Mutating a nanobody against phage repressor protein CI

The target is phage repressor protein CI: MQKKEIRRLRLKEWFKDKTLPPKEKSYLSQLMSGRASFGEKAARRIEQTYGMPEGYLDAEYAEQPEVSPPHAGLTPNQLELLQIFSAFPEDEQRQIISELKQKKESMEDLIARWIAAQKCRRA

The starting binder is this nanobody, numbered sequentially along its chain: EVQLVESGGGLVQPGRSLTLSCAASGFTVSDYEMGWYRQAPGKQRELVAAIDDDDIDYADSVKGRFTISRDNAKNSIYLQMNSLRPEDTALYYCAAEDTEEMKFYWGQGTQVTVSS

Folding the sequences together gives this model.
Amino acid sequence: MQKKEIRRLRLKEWFKDKTLPPKEKSYLSQLMSGRASFGEKAARRIEQTYGMPEGYLDAEYAEQPEVSPPHAGLTPNQLELLQIFSAFPEDEQRQIISELKQKKESMEDLIARWIAAQKCRRA
Amino acid sequence: EVQLVESGGGLVQPGRSLTLSCAASGFTVSDYEMGWYRQAPGKQRELVAAIDDDDIDYADSVKGRFTISRDNAKNSIYLQMNSLRPEDTALYYCAAEDTEEMKFYWGQGTQVTVSS
């Protein structure tokens, strides 16, 4: 399947249960219909703008893994997190991601201080 | 002030060749996905050919007959149209895709008429 055809199909899949944003409706419709070229720059920008994972529009399909969250290999906590996260509006989802990034950085810093404290105790 | 100016259209007989030019100002063609589109009377505008850094795309109806190219020094793109057919008759537009603003910029078009 051609890369641009993959992008068209993935974009359609992303919006199949969503209302197209009014400001970008014409632009997105032209890309989805194949009436306009769907290049690399557009794909990356769209992924960023609508919160798709990087490379989502170029993902190869042997199967349909994005129909529902993949549950194979996820821990119960990870499944619960996804369920809770999915209940929020998009703007709240972005805020939660920002808060999680800050928490991760704080935990990494705490671990680094704990390691340093162990080092001083031995000295 | 993005500006796209097409030229090179005209009346030609079937089987002949024509070269369209599109001069761009207000931006650099190598930074955008550039393309040629056409609209025949009573039909929707359709993609003819597009060029991005590493990628060239043609409509199936023109593959092997049309060639898109880019000249960065002249800030221009071109469409070489060979083996023209009556169904190629249309108003041909140059376009630039602004991915930041999620919209297209269009030239005013140049008419190509292929008729005996």

All structures here are modelled, and every verdict on binding is predicted from them rather than measured.

Q: The first candidate mutates binder Met102 to Ile, in CDR3. Is predicted binding to the target enhanced?

A: No, it is greatly diminished. Met102 nestles among target Glu24, Tyr27, Arg45, Ile46, Thr49 and Tyr50, while the Ile candidate cannot be placed reliably. This largely hydrophobic patch probably suits a flexible, unbranched chain better than a shorter, branched one. The starting sequence remains the working design.

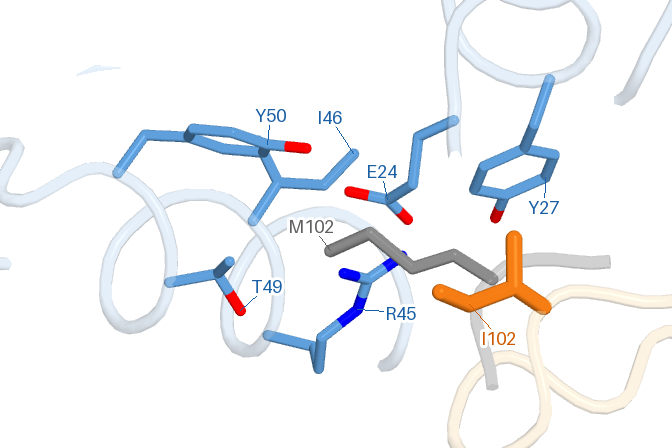
Binder Met102 to Ile near target Tyr27, Ile46 and Tyr50, with the old side chain gray, the new one orange and target residues blue. Here and below, any dashes link polar atoms that lie close in one sampled model; a bond that most other predictions lack is treated as absent in the text.

Q: Does mutating binder Asp57 to Glu, in CDR2, give higher predicted affinity than the working design?

A: No, it is comparable, so Asp57 stays. Glu keeps the contact with target Lys4, adding a salt bridge to it and a hydrogen bond to target Ser37. Binder Tyr37 also meets target Arg35. These gains may be offset by lost packing of binder Glu33 against target Ser37 and binder Thr99 against target Arg45.

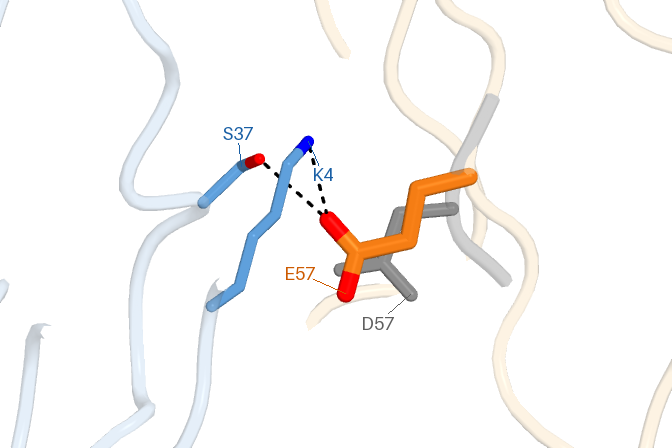
Binder Asp57 to Glu, with target Lys4 and Ser37.

Q: Does mutating binder Thr99 to Trp, in CDR3, sacrifice modelled binding strength?

A: No, strength is preserved. Thr99 rests against target Lys41, Ala42 and Arg45, whereas Trp retains only the first two, and binder Glu33 loses its packing with target Ser37. There seems to be room for a large ring but no reward for it, and Thr99 stays.

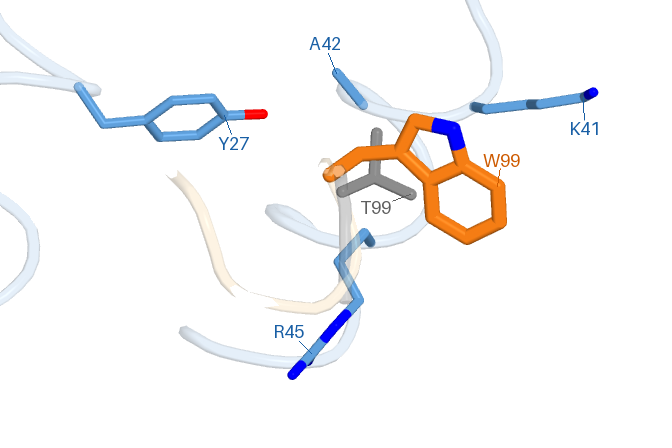
Binder Thr99 to Trp, with target Tyr27, Lys41, Ala42 and Arg45.

Q: Would mutating binder Asp31 to Thr, in CDR1, be expected to disrupt binding?

A: No, binding looks undisturbed. Either side chain only grazes target Lys41, which may explain why the charge is dispensable. Binder Thr99 loses its packing against target Arg45 at no evident cost. The mutation is not carried forward.

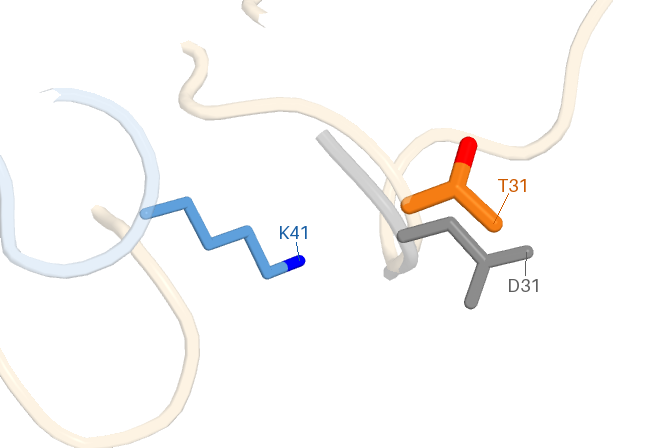
Binder Asp31 to Thr beside target Lys41.

Q: Is computed binding enhanced by mutating binder Met102 to Tyr?

A: No, it is diminished, and Met102 stays. The model finds no dependable arrangement for this candidate. A plausible reading is that a rigid ring with a polar tip cannot follow methionine's path among target Tyr27, Ile46 and Tyr50. As with Ile, shape appears to matter.

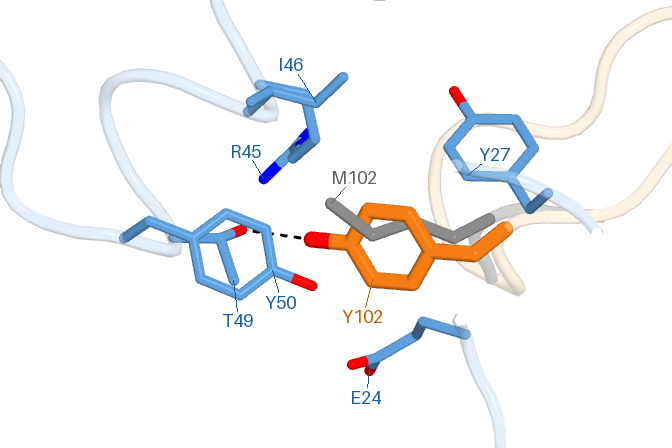
Binder Met102 to Tyr, with target Tyr27, Ile46 and Tyr50.

Q: Does a candidate with binder Asp52 to Trp, in CDR2, and Met102 to Lys show enhanced predicted affinity over the working design?

A: No, it is sharply diminished, and both mutations are dropped. No trustworthy complex emerges. Trp cannot form the salt bridge that Asp52 makes with target Lys41, and Lys102 would bring positive charge into the hydrophobic patch beside target Arg45. Either or both could be responsible.

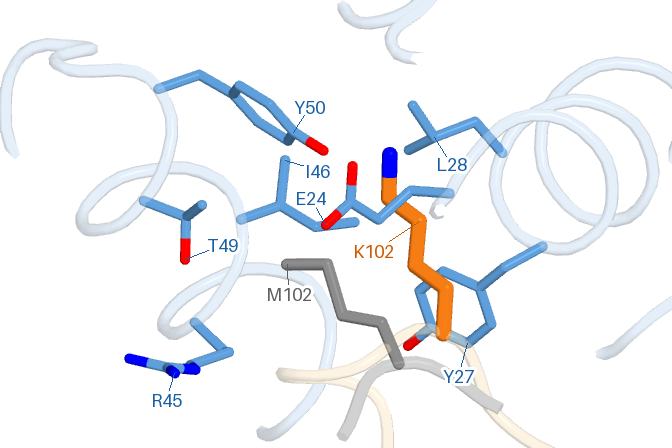
Binder Met102 to Lys, overlaid on the earlier design's pose, with target Tyr27, Arg45, Ile46 and Tyr50.

Q: Does combining binder Asp31 to Trp with Glu33 to Lys, both in CDR1, sacrifice predicted binding strength?

A: Yes, a great deal of it, so neither is kept. Glu33 forms a salt bridge with target Lys4 and hydrogen bonds with target Ser37 and the Gly39 backbone. Lys in its place may repel Lys4, but the candidate's placement is uncertain, and bulky Trp31 near target Lys41 could also contribute.

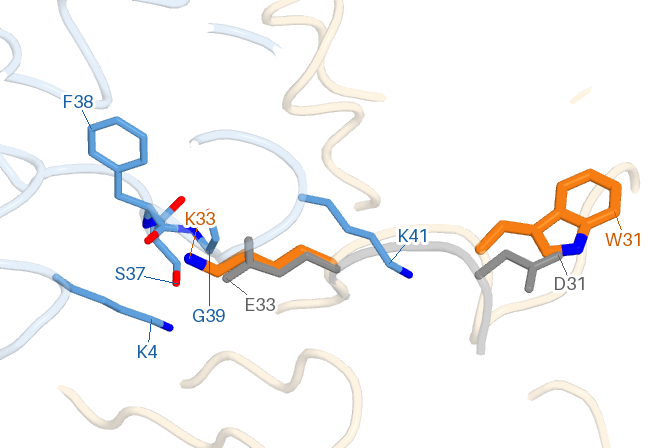
Binder Asp31 to Trp and Glu33 to Lys, overlaid on the earlier design's pose, with target Lys4, Ser37, Gly39 and Lys41.

Q: Would mutating binder Phe104 to Thr, in CDR3, disrupt modelled binding?

A: Yes, severely. The Phe ring lies against target Tyr27, Gln30 and Ala36, and without it the model settles on no convincing complex. Small, polar Thr probably cannot cover the same surface. The working design retains Phe104.

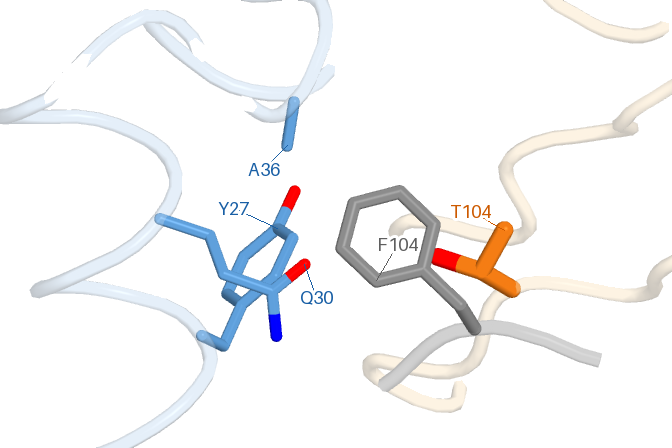
Binder Phe104 to Thr, with target Tyr27, Gln30 and Ala36.

Q: Is predicted binding enhanced by mutating binder Glu33 to Gln?

A: No, it is essentially unaltered, and Glu33 stays. Gln exchanges the contacts of Glu, including the salt bridge to target Lys4, for a hydrogen bond to the backbone of target Ser37. Binder Asp57 also gains a hydrogen bond to that serine. A neutral polar side chain of similar length apparently suffices.

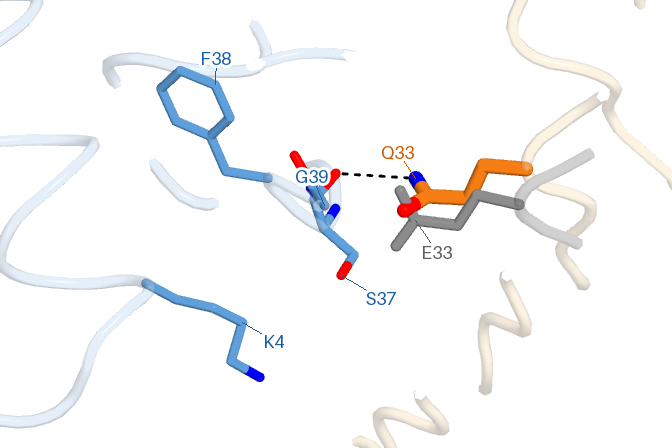
Binder Glu33 to Gln, with target Lys4, Ser37, Phe38 and Gly39.

Q: Does the candidate with binder Glu97 to Asp, in CDR3, show enhanced computed affinity over the working design?

A: Yes, greatly enhanced, and Glu97 to Asp enters the working design. Both acids touch target Tyr27 and hydrogen bond to it, so the direct contacts do not explain the gain. Elsewhere, binder Phe104 now reaches target Leu31, while binder Glu33 loses packing with target Ser37. The shorter acid may let CDR3 sit more snugly.

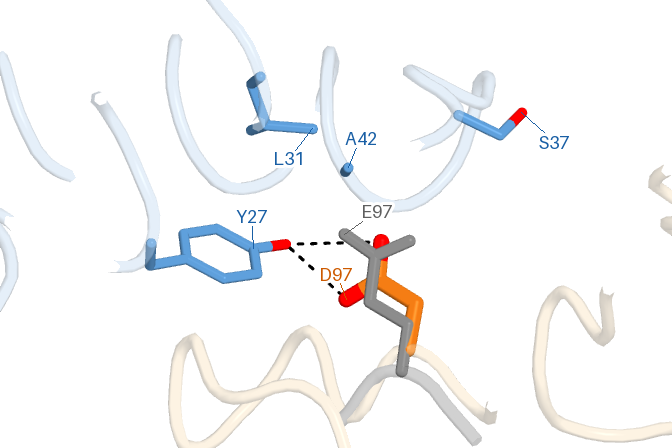
Binder Glu97 to Asp, with target Tyr27, Leu31, Ser37 and Ala42.

Q: Does pairing binder Asp52 to Thr with Asp57 to Lys sacrifice predicted binding strength?

A: Yes, heavily, and both are discarded. In the working design, these CDR2 acids form salt bridges with target Lys41 and Lys4, respectively. The candidate yields no reliable structure, but removing both acids and putting a positive charge near Lys4 likely spoils the charge match. The two effects cannot be separated here.

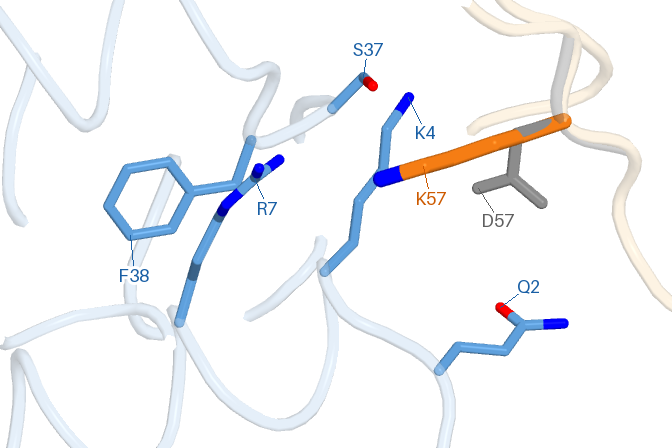
Binder Asp57 to Lys, overlaid on the earlier design's pose, with target Lys4, Arg7 and Ser37.

Q: Would mutating binder Asp52 to Lys, on its own, be expected to disrupt binding?

A: Yes, binding is badly disrupted. Asp52 lies against target Lys41 and pairs with its charge, whereas the new Lys hardly reaches it. Neighboring binder Asp53 also loses its salt bridge to Lys41. Repulsion between the lysines is a likely contributor, and the mutation is rejected.

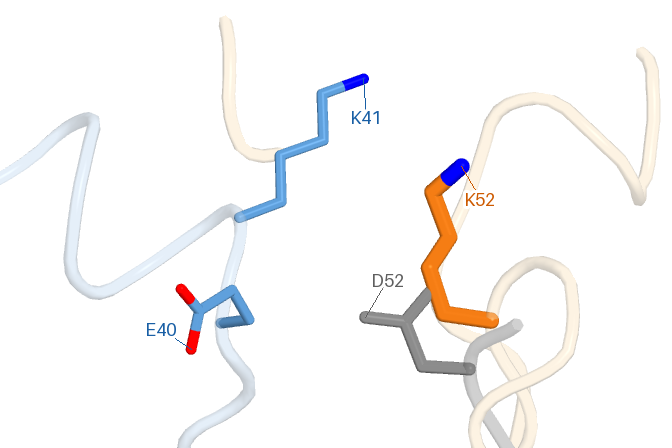
Binder Asp52 to Lys, with target Glu40 and Lys41.

Q: Is modelled binding enhanced by mutating binder Phe104 to Ile?

A: No, it is diminished, so Phe104 stays. Ile still touches target Tyr27 and Gln30 but gives up target Leu31 and Ala36. Together with the Thr result, this suggests that the site needs the breadth of the ring as well as its hydrophobic character.

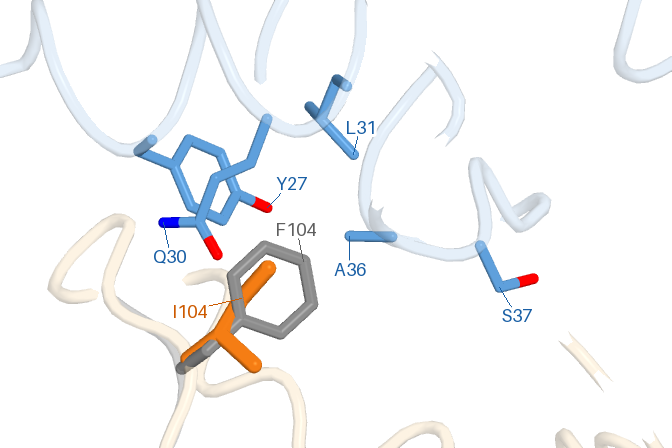
Binder Phe104 to Ile, with target Tyr27, Gln30, Leu31 and Ala36.

Q: Does a candidate with binder Asp52 to Gln and Asp97 to Ile show enhanced predicted affinity over the working design?

A: No, it is far lower, and neither mutation is kept. The model cannot position this candidate with confidence. Gln lacks the charge for a salt bridge with target Lys41, and the Ile side chain cannot hydrogen bond to target Tyr27. Either loss could matter.

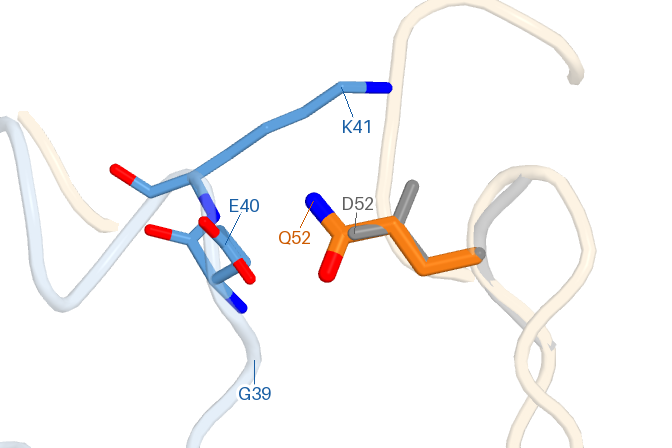
Binder Asp52 to Gln, overlaid on the earlier design's pose, with target Gly39, Glu40 and Lys41.

Q: Does combining binder Asp52 to Glu, in CDR2, with Glu100 to Thr, in CDR3, sacrifice predicted binding strength?

A: No, strength improves, and both join the working design. Glu52 loses the salt bridge to target Lys41 but lies along target Gly39, Glu40 and Lys41, hydrogen bonding to the backbone of the last two. Thr100 gives up a salt bridge to target Arg45, though its own backbone still hydrogen bonds to that residue. Binder Asp57 shifts its packing from target Lys4 to Met1. The longer reach of Glu52 may help, but neither mutation is tested alone.

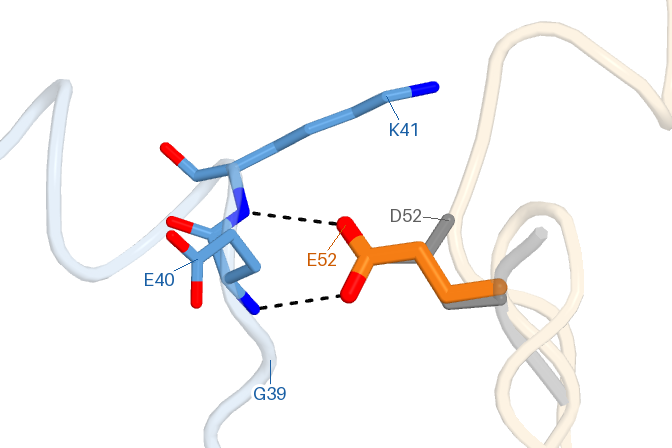
Binder Asp52 to Glu, with target Gly39, Glu40 and Lys41.

Q: Would mutating binder Glu33 to Ser disrupt computed binding?

A: Yes, binding is weakened, and Glu33 stays. Glu reaches target Lys4, Ser37 and Gly39, while Ser makes no lasting contact. Binder Asp55 and Asp57 gain contacts with target Lys4, but Asp57 loses packing with target Met1, as does binder Phe104 with target Leu31. Since Gln is tolerated earlier, Ser is probably too short.

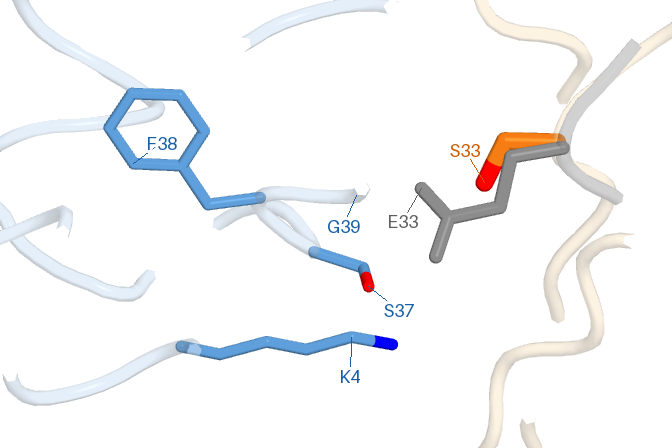
Binder Glu33 to Ser, with target Lys4, Ser37, Phe38 and Gly39.

Q: Is predicted binding enhanced by mutating binder Glu52 to Trp?

A: No, it is greatly diminished, so Glu52 stays. Trp touches only target Gly39 and loses the hydrogen bonds to the backbone of target Glu40 and Lys41. Binder Glu33, Asp57 and Thr99 also lose interactions with target Lys4, Met1 and Arg45, respectively, suggesting that the bulky ring unsettles the wider interface.

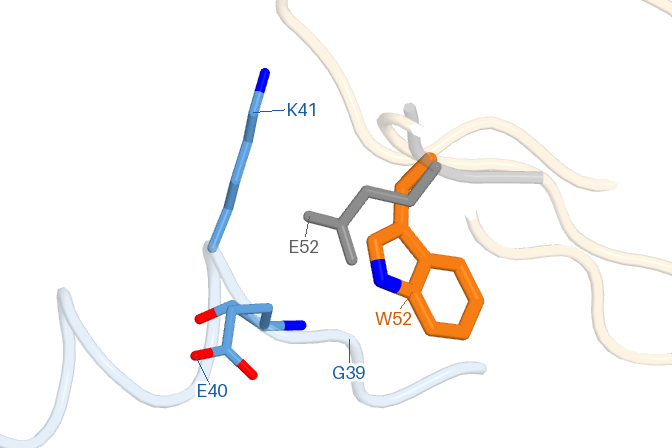
Binder Glu52 to Trp, with target Gly39, Glu40 and Lys41.

Q: Does mutating binder Lys103 to Leu, in CDR3, give higher modelled affinity than the working design?

A: No, it is comparable, and Lys103 stays. Both side chains merely brush target Tyr27, so the position seems peripheral. Binder Asp57 gains packing with target Lys4, and binder Arg45 comes near the like charge of target Arg35, with no clear net effect.

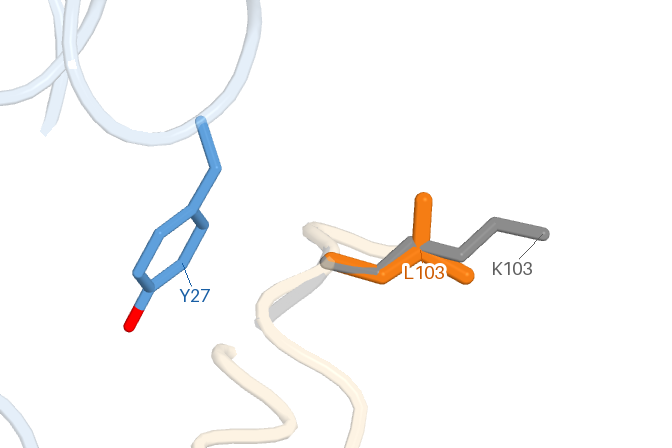
Binder Lys103 to Leu beside target Tyr27.

The best design overall carries Asp52 to Glu, Glu97 to Asp and Glu100 to Thr, and is predicted to bind far better than the start, with a confidently modelled interface: EVQLVESGGGLVQPGRSLTLSCAASGFTVSDYEMGWYRQAPGKQRELVAAIEDDDIDYADSVKGRFTISRDNAKNSIYLQMNSLRPEDTALYYCAADDTTEMKFYWGQGTQVTVSS

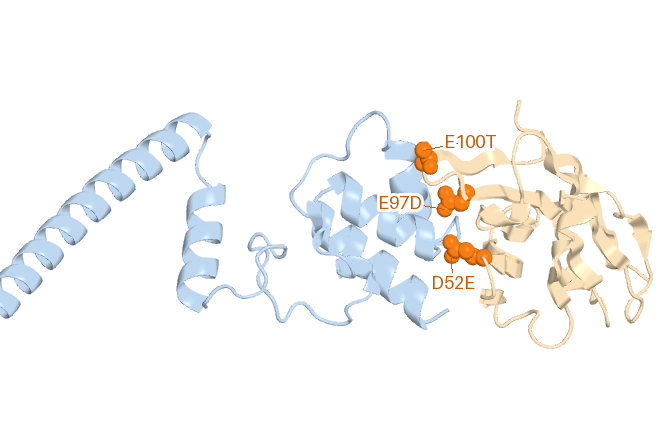
The final complex, with the target pale blue, the binder pale orange and side chains that differ from the start as orange spheres.

The predictions favor a binder whose CDR3 fits closely around target Tyr27: flexible Met102 toward target Ile46 and Tyr50, broad aromatic Phe104 across target Gln30, Leu31 and Ala36, and short Asp97 hydrogen bonded to target Tyr27 itself. Beside this, they favor acidic and polar groups facing target Lys4 and the stretch from Ser37 to Lys41. That means long, polar Glu or Gln at binder position 33 and an acid at 52, best as Glu alongside Thr100, supported by acids at 53 and 57.

Binder positions 31, 99 and 103 tolerate the single mutations tried. The predictions disfavor Ile or Tyr at 102, smaller side chains at 104, Ser at 33, and Lys or Trp at 52. The paired mutations also caution, less directly, against positive charge at binder positions 33 and 57.